Antibody Fv variants against a DUF5675 domain-containing protein

Target, a DUF5675 domain-containing protein from Hyphomicrobiales: MKLILERIASDEESTLGKLYLEDVFGGGRAFLCYVCEDEFRKQKVPGETRIPATGPGKPYRLGLKPIGSSRFDAPYQAKFGRAFHKGMIQLLDVPGFTEILIHIGNTQGDTAGCLLLGTGWARDGGGHYMVTNSTAAYRRVYPMIGEAIPCEIVTLSIIDLDGRGRKGQAA

Starting Fv, with heavy chain (HC) and light chain (LC) each numbered sequentially: VH: EVQLVQSGAEVKKPGASVKVSCKASGYTFTDYNMHWVRQAPGQGLEWIGGIDPYYGLTIYRRKFQGRVTMTADTSTSTVYMELSSLRSEDTAVYYCARLLDGSFDYWGQGTLVTVSS VL: DVQVTQSPSSLSASVGDRVTITCRSSQSIYSIFFENEASWYLHKPGKAPQLLIYEDDQRASGVPDRFSGSGSGTDFTLTISSLQPEDFATYYCMQDENLRFTFGQGTKVEIK

The two are predicted to dock like this:
Amino acid sequence: MKLILERIASDEESTLGKLYLEDVFGGGRAFLCYVCEDEFRKQKVPGETRIPATGPGKPYRLGLKPIGSSRFDAPYQAKFGRAFHKGMIQLLDVPGFTEILIHIGNTQGDTAGCLLLGTGWARDGGGHYMVTNSTAAYRRVYPMIGEAIPCEIVTLSIIDLDGRGRKGQAA
Amino acid sequence: EVQLVQSGAEVKKPGASVKVSCKASGYTFTDYNMHWVRQAPGQGLEWIGGIDPYYGLTIYRRKFQGRVTMTADTSTSTVYMELSSLRSEDTAVYYCARLLDGSFDYWGQGTLVTVSS
Amino acid sequence: DVQVTQSPSSLSASVGDRVTITCRSSQSIYSIFFENEASWYLHKPGKAPQLLIYEDDQRASGVPDRFSGSGSGTDFTLTISSLQPEDFATYYCMQDENLRFTFGQGTKVEIK
């Protein structure tokens, strides 16, 4: 399974992106949901920096955190039931970051580099990007990824299309 | 069919304790949290607390902290709520309810607890 | 603890009427794990409460289409589009803050 996160806009505190599933046989891709992340910084600032982009050739692998190893397990089991919740989805081997999860939340202030899913997006009271209907997006997207991880390699490419973090792009 | 069957009515004096049971059937007991809600005569519904039978973790409404204890017995698929230092205002019908999707989808039949001098 | 207020506390209505009940929390609720959500319950004397609406606007299994939920943040609404004889009951909203729950005080819907 190949996933693509395109970061399409950002400001000094937030990043908005689109998550896609790549169609291996058809050559196209399907839009899944919007994603909110922290802002871009040239140097990592803990709790305030988005994770590095990968480009198409060096994606992150996704894994399931073992049940009991995340503070999210008990609340998410309570919310969705144990049949649904198989562990938190995490990005593996993220340079300079630990515990980068896909989870519910609306604004970048709810996470330290994590990916927040939404069916839509808006601006918050401070004018920063946020996602909306995060629970609905999570309920739809989590099973797709979580059921694939035990059976196949699941990857996420992160592409910067917001004009930040690109070297020499203006040339 | 999901069923939650509670223990029978209780009459207690002020200062005593009461322990109400809730036996679950028709689903995997440890897959869902169990909560307790009460209704005093002439009053609305009041959440008391809940237990995660898989992790053994509890959460209590602040007003009941220190007076309520919830336990689970996975071998019998039964949750218990014990309320101590009873007062007359604790007279109520006590319900167990299963948690799913941030809501209570199945409820026990209720247990009347009467606290009188 | 969040305070949750329903409006109105009671109402009288006839079969076929459209009924609207509102539910408001006293403050914005921040969840580390989840969004703020409301659920709605029907309660008749001598019976256990019955779930009608969960996650703001989702009907529980077997709940008729005349029941609908809406709203977000601190303000939520239950609507009964055409009141039926079996709908005369007390209705409760409930809001979730990190697995801590708060019920509204209830709204009694009576036959006029």
């Amino acid at each position: 399974m190949k996933l693509i996160l395109e970061r399409i806009a950002s400001d000094e505190e937030s990043t908005l992106g689109k998550l896609y599933l790549e169609d291996v046989f058809g050559g196209g891709r399907a839009f899944l949901c919007y994603v909110c992340e922290d802002e871009f910084r040239k140097q990592k600032v803990p709790g305030e920096t988005r994770i590095p982009a990968t480009g198409p050739g060096k994606p992150y692998r996704l894994g399931l955190k073992p049940i009991g190893s995340s503070r999210f397990d008990a609340p998410y089991q309570a919310k969705f039931g144990r049949a649904f919740h198989k562990g938190m989805i995490q990005l593996l081997d993220v340079p300079g970051f630990t515990e980068i999860l896909i989870h519910i939340g609306n604004t970048q202030g709810d996470t330290a580099g994590c990916l927040l899913l939404g069916t839509g997006w808006a601006r918050d009271g401070g004018g920063h990007y946020m996602v909306t209907n995060s629970t609905a997006a999570y309920r739809r997207v989590y099973p797709m990824i979580g059921e694939a991880i035990p059976c196949e390699i699941v990857t996420l490419s992160i592409i910067d299309l917001d004009g930040r973090g690109r070297k020499g792009q203006a040339a | 069919e999901v069923q939650l069957v509670q223990s029978g009515a209780e009459v207690k004096k002020p200062g005593a304790s009461v322990k109400v049971s809730c036996k679950a059937s028709g689903y995997t007991f440890t897959d869902y949290n169990m909560h307790w809600v009460r209704q005093a005569p002439g009053q609305g519904l009041e959440w008391i607390g809940g237990i995660d039978p898989y992790y053994g973790l509890t959460i209590y409404r602040r007003k009941f902290q220190g007076r309520v204890t919830m336990t689970a017995d996975t071998s019998t698929s039964t949750v218990y709520m014990e309320l101590s230092s009873l007062r007359s205002e604790d007279t109520a019908v006590y319900y167990c309810a299963r948690l799913l999707d941030g809501s209570f989808d199945y409820w026990g039949q209720g247990t009347l607890v009467t606290v009188s001098s | 603890d969040v305070q949750v207020t329903q409006s109105p506390s009671s109402l009288s209505a006839s079969v076929g009427d459209r009924v609207t009940i509102t539910c408001r929390s006293s403050q914005s609720i921040y969840s580390i794990f989840f969004e703020n959500e409301a659920s709605w319950y029907l309660h008749k004397p001598g019976k256990a409460p019955q779930l009608l609406i969960y996650e703001d606007d989702q009907r529980a299994s077997g709940v008729p289409d005349r029941f609908s939920g809406s709203g977000s943040g601190t303000d939520f609404t239950l609507t009964i589009s055409s009141l039926q004889p079996e709908d005369f009951a007390t209705y409760y909203c409930m809001q979730d803050e990190n697995l801590r729950f708060t019920f509204g005080q209830g709204t009694k819907v009576e036959i006029k």

All structures and effects on binding here are computed by a prediction model, not measured.

1. What follows from combining HC D101K, LC F34S and LC E55D? HC Asp101 forms a salt bridge with target Arg139 and a backbone hydrogen bond with Lys79, LC Glu55 pairs with both, and LC Phe34 rests against target Pro75, Tyr76 and Lys79. Prediction: Predicted affinity is far lower, with no reliable binding pose, so the starting Fv remains the parent sequence. Charge repulsion, lost aromatic packing and a shorter acidic side chain could each contribute.

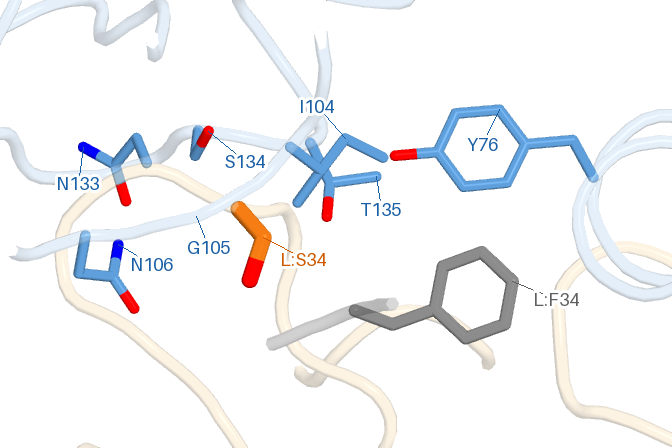
LC F34S overlaid on the parent pose (old side chain gray, new orange), with target Tyr76, Ile104 and Asn106 in blue. These views use one predicted model apiece and draw its polar contacts as dashes; the description keeps to bonds found in a majority of the models.

2. HC Leu100, in CDR-H3, lies against target Phe80. How does HC L100F fare? Prediction: The replacement is expected to reduce affinity sharply. The model cannot place this candidate with confidence, perhaps because a rigid ring fits poorly where leucine sat.

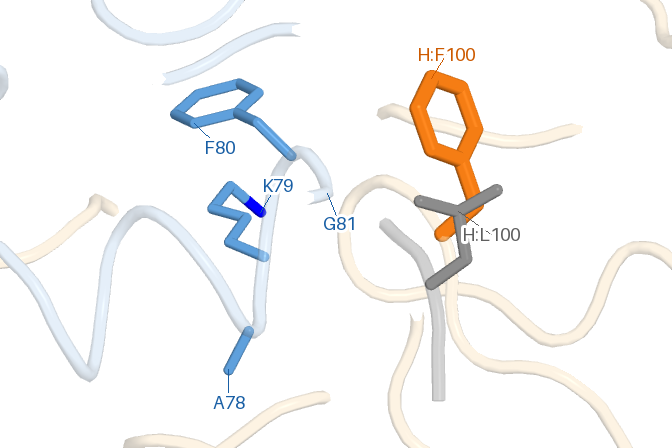
HC L100F beside target Ala78, Lys79, Phe80 and Gly81.

3. What does HC D101N do, removing the charge that pairs with target Arg139? Prediction: Predicted affinity is higher, and this becomes the parent sequence. HC Asn101 hydrogen-bonds to target Arg139 and keeps the backbone bond to Lys79. A neutral amide may suffice because LC Glu55 already offers that arginine a counter-charge.

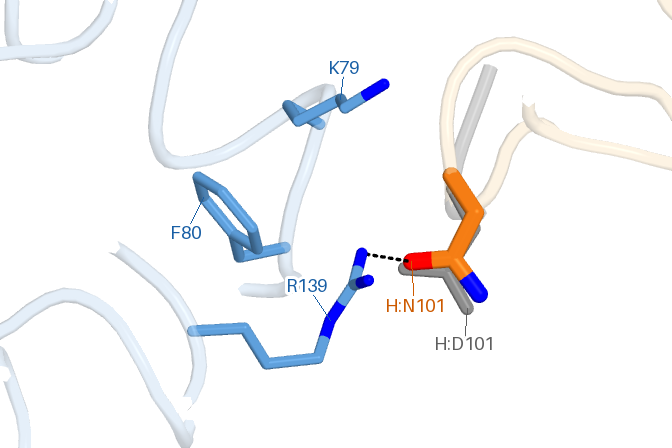
HC D101N with target Lys79, Phe80 and Arg139.

4. How do HC N101S, LC I32S and LC F33Y act together? HC Asn101 bonds to target Lys79 and Arg139. In CDR-L1, LC Ile32 only grazes the target, while LC Phe33 lies against target Arg71, Phe72 and Pro75. Prediction: The predicted effect is neutral, and the parent sequence stays. HC Ser101 and LC Tyr33 reproduce the earlier contacts, and LC Ser32 makes no lasting ones, so little appears to be gained or lost.

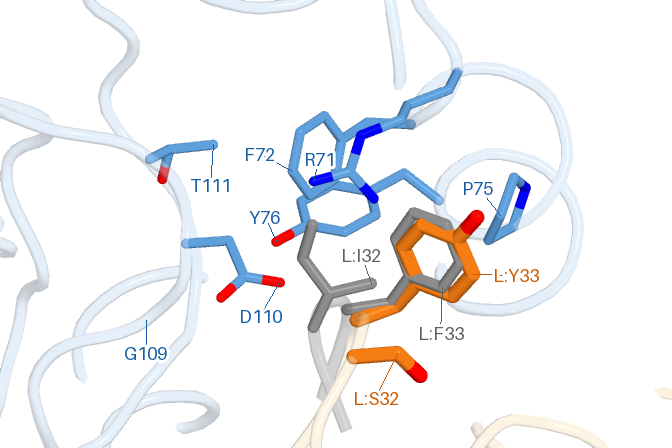
LC F33Y and I32S with target Arg71, Phe72, Pro75, Tyr76 and Asp110.

5. LC Leu99, in CDR-L3, meets Pro75 and Ala78 on a target helix. What is the effect of LC L99W? Prediction: It is predicted to diminish binding greatly, and no dependable pose emerges. The helix surface probably leaves too little room for an indole ring.

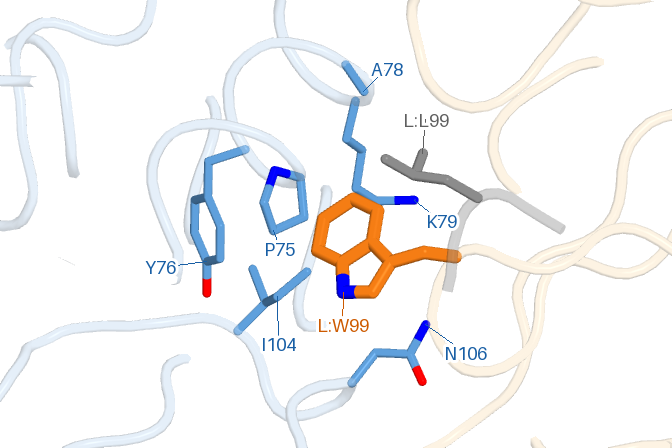
LC L99W with target Pro75, Tyr76, Ala78 and Lys79.

6. HC Gly102 just brushes target Lys79. What happens when HC G102H adds a side chain? Prediction: The candidate is far inferior by the score. HC His102 presses against target Ala78 and Lys79, but HC Asn33 loses its contact with that alanine. The added bulk may disturb the fit of neighbouring loops.

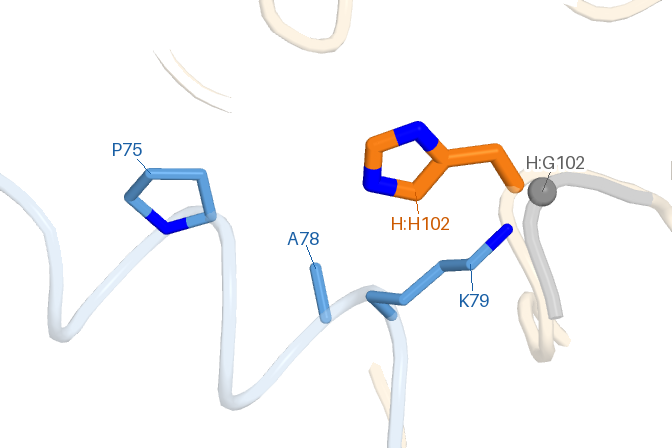
HC G102H near target Pro75, Ala78 and Lys79.

7. LC Glu35 sits against target Asn106, Asn133 and Ser134, hydrogen-bonding to Thr135 and to the backbone of Ser134 and Thr135. How does LC E35Y compare? Prediction: The predicted effect is strongly negative, and the pose is uncertain. A carboxylate can accept several hydrogen bonds at once, an arrangement that bulky tyrosine probably cannot reproduce.

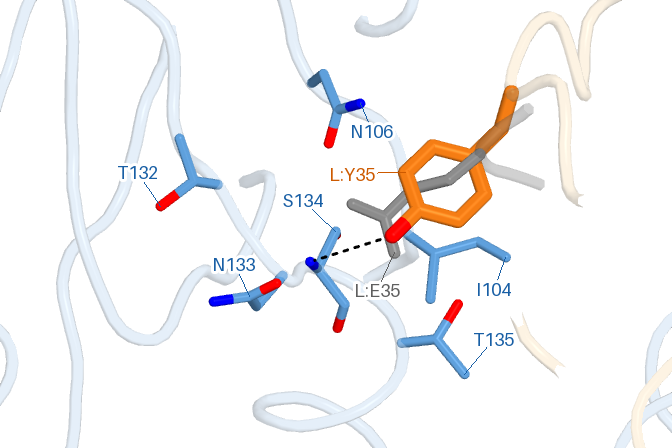
LC E35Y with target Asn106, Asn133, Ser134 and Thr135.

8. What if HC L100W puts tryptophan where leucine touches target Phe80? Prediction: Predicted affinity is much lower, without a trustworthy pose. As with phenylalanine, the site seems to accommodate a ring less well than leucine, even though the target partner is aromatic.

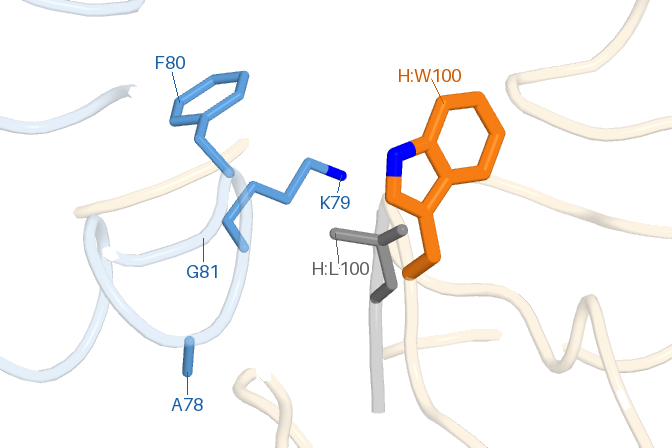
HC L100W beside target Ala78, Lys79, Phe80 and Gly81.

9. What results from HC L57K, HC L100I and LC S31R? HC Leu57 skims target Ala74, HC Leu100 contacts target Phe80, and LC Ser31 has a backbone hydrogen bond with target Thr107. Prediction: The set is expected to enhance affinity, and all three replacements enter the parent sequence. HC Ile100 still meets target Phe80, while neither HC Lys57 nor LC Arg31 holds a stable target contact. The contacts do not explain the gain.

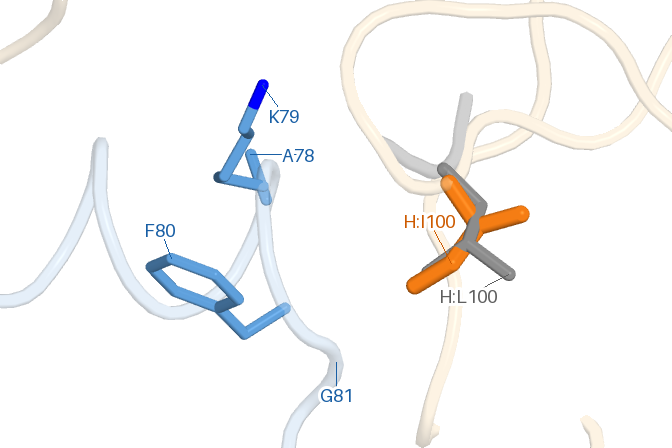
HC L100I with target Ala78, Lys79, Phe80 and Gly81.

10. HC Ile100 now rests on target Phe80. How does restoring leucine through HC I100L fare? Prediction: It is predicted to boost binding and is carried forward. HC Leu100 keeps that contact, HC Asp31 and Asn33 gain hydrogen bonds to target Gln77, and HC Tyr32 settles against target Gly81. Leucine branches farther from the backbone, which may help CDR-H1 seat itself. The gain in candidate 9 thus probably comes from HC L57K, LC S31R or both.

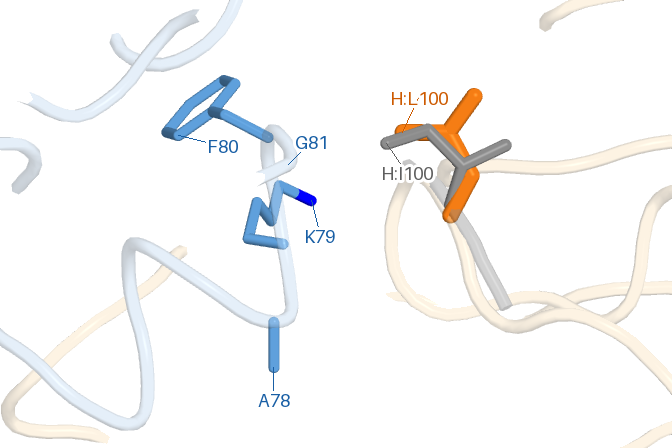
HC I100L with target Ala78, Lys79, Phe80 and Gly81.

11. HC Tyr54, in CDR-H2, lies against target Arg82. What does trimming it by HC Y54A do? Prediction: Predicted affinity is about the same, and the parent sequence keeps tyrosine. HC Ala54 scarcely reaches target Arg82. The ring seems dispensable, possibly because other HC residues also hold that arginine.

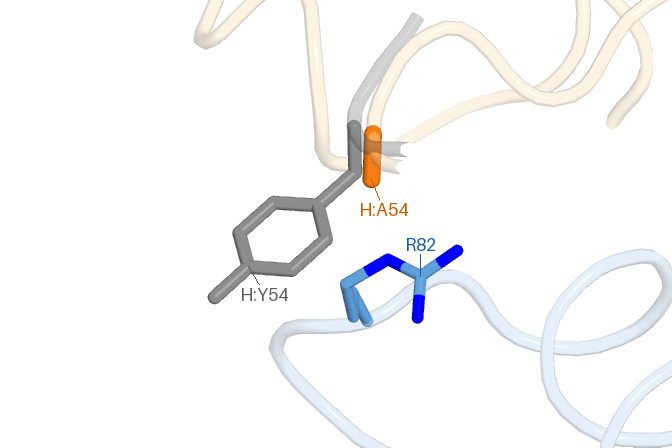
HC Y54A next to target Arg82.

12. HC Thr30, Asp52 and Tyr54 engage target Arg82 through a backbone hydrogen bond, a salt bridge and packing, respectively. What follows from HC T30W, D52Q and Y54Q? Prediction: This candidate is greatly inferior by the score and has no well-defined pose. Since HC position 54 tolerates alanine, the lost charge or the bulky tryptophan is the likelier cause, though neither is tested alone.

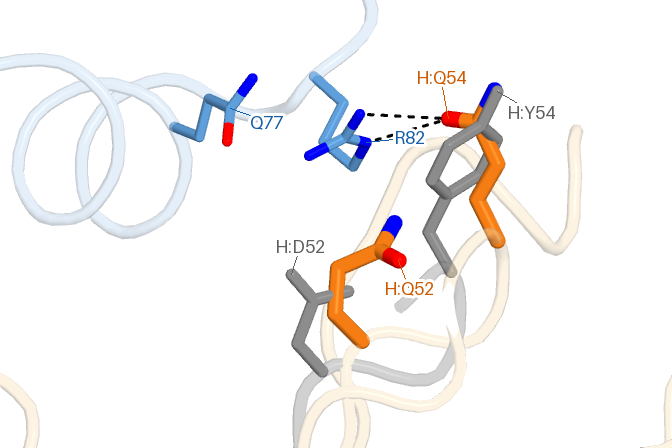
HC D52Q and Y54Q with target Gln77 and Arg82.

13. In the current parent sequence, LC Ile32 leans on target Asp110. What does LC I32S do alone? Prediction: It is expected to reduce affinity. LC Ser32 only brushes target Asn106 and Thr107, and LC Phe33 trades its backbone bond to target Tyr76 for one to Thr107. HC Tyr32 and Asn33 lose their contacts with target Gly81 and Gln77. Isoleucine may steady this pose; in candidate 4, the same replacement has less contact to remove and comes with other changes.

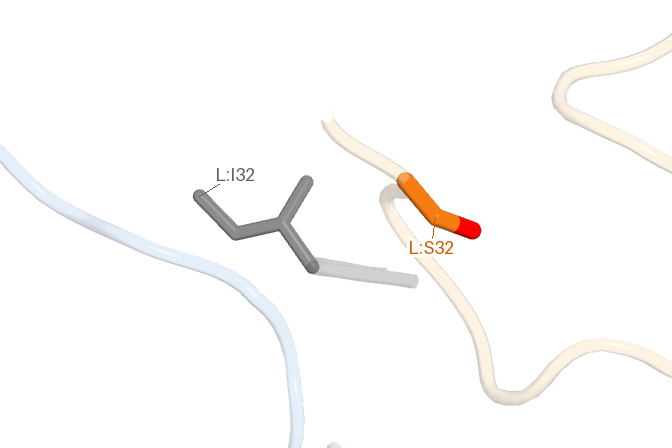
LC I32S with the parent overlaid on the new pose, and no target residue near enough to draw.

14. How do HC L100Y, HC G102Q and LC I32Q fare together? The outgoing residues touch target Phe80, Lys79 (lightly) and Asp110, respectively. Prediction: The predicted effect is negative. HC Tyr100 still meets target Phe80, and both glutamines make only glancing contacts. HC Asn101 gains bonds to target Ala78 and Lys79 but loses Arg139, and LC Phe33 loses its bond to target Tyr76. A ring can evidently fit at HC position 100 in this combination, perhaps through loop rearrangement, and no single replacement can be blamed.

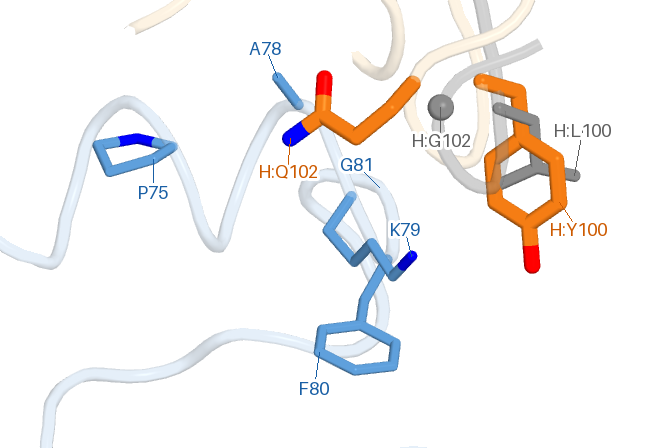
HC L100Y and G102Q with target Pro75, Ala78, Lys79 and Phe80.

15. HC Asn101 hydrogen-bonds to target Arg139 and the Lys79 backbone. What is the effect of HC N101F? Prediction: Predicted affinity is far lower. HC Phe101 keeps the backbone bond and lies against target Phe80 and Arg139, but CDR-H1 loses its contacts with target Gln77 and Gly81. The ring cannot replace the amide's hydrogen bond and may shift the heavy chain.

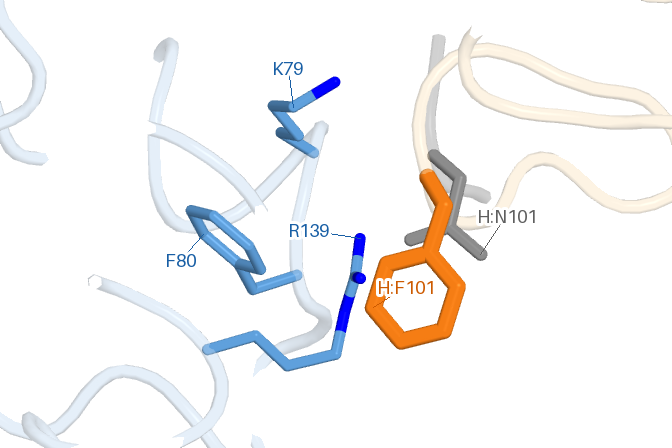
HC N101F with target Lys79, Phe80 and Arg139.

16. What if HC N101R replaces that same asparagine, the partner of target Arg139? Prediction: It is predicted to diminish binding strongly, and the parent sequence stays. The backbone bond to target Lys79 survives, but HC Arg101 brings a positive charge close to target Arg139, probably causing repulsion. CDR-H1 again loses target Gln77 and Gly81, and new contacts from HC Asn33 and Tyr55 apparently do not compensate.

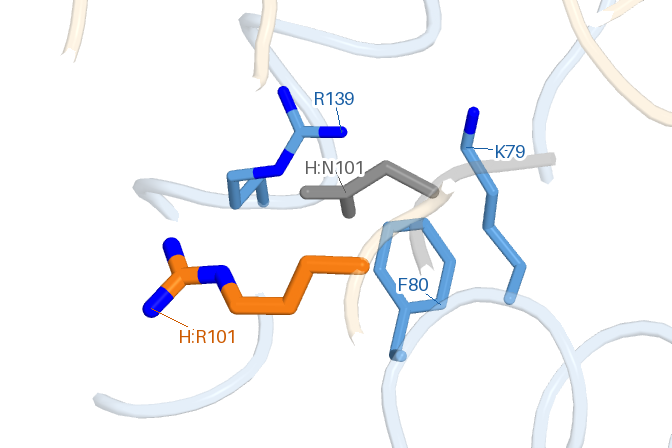
HC N101R with target Lys79, Phe80 and Arg139.

Candidate 10 ranks highest, with predicted affinity far above the start and a confidently modelled interface. It carries HC L57K, HC D101N and LC S31R.

Its sequence: VH: EVQLVQSGAEVKKPGASVKVSCKASGYTFTDYNMHWVRQAPGQGLEWIGGIDPYYGKTIYRRKFQGRVTMTADTSTSTVYMELSSLRSEDTAVYYCARLLNGSFDYWGQGTLVTVSS VL: DVQVTQSPSSLSASVGDRVTITCRSSQSIYRIFFENEASWYLHKPGKAPQLLIYEDDQRASGVPDRFSGSGSGTDFTLTISSLQPEDFATYYCMQDENLRFTFGQGTKVEIK

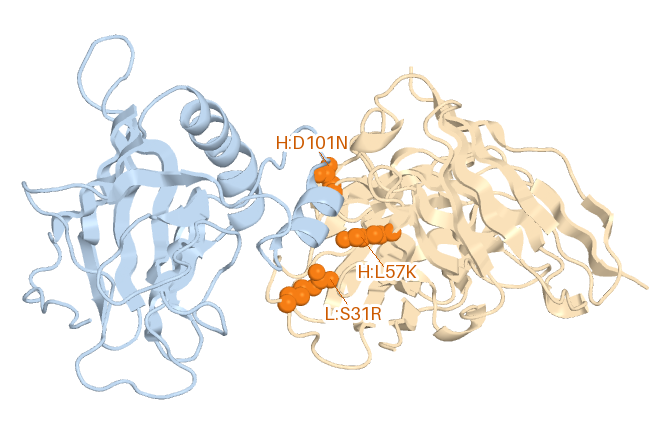
The whole final complex, with the target pale blue, the binder pale orange and side chains that differ from the start as orange spheres.

The predictions favor a binder that covers the target surface from Pro75 to Phe80 with well-fitted hydrophobic side chains: aromatics at LC 33 and 34, and leucines at LC 99, HC 99 and HC 100. Nearby, isoleucine is preferred to serine at LC 32. Acidic residues supply the polar anchors, with LC Glu37 and Glu55 at target Lys79, LC Glu55 also at target Arg139, LC Glu35 at target Ser134 and Thr135, and HC Asp52 at target Arg82. HC 101 does best with a small, neutral hydrogen-bonding residue such as asparagine, and HC 102 with glycine. HC Lys57 and LC Arg31 are favored as a pair for unclear reasons, while the ring at HC 54 appears optional.

The predictions disfavor bulky rings at HC 100 to 102, LC 35 and LC 99, and a positive charge facing target Arg139. Added contacts tend not to help when they displace existing ones, particularly those of CDR-H1 with target Gln77 and Gly81.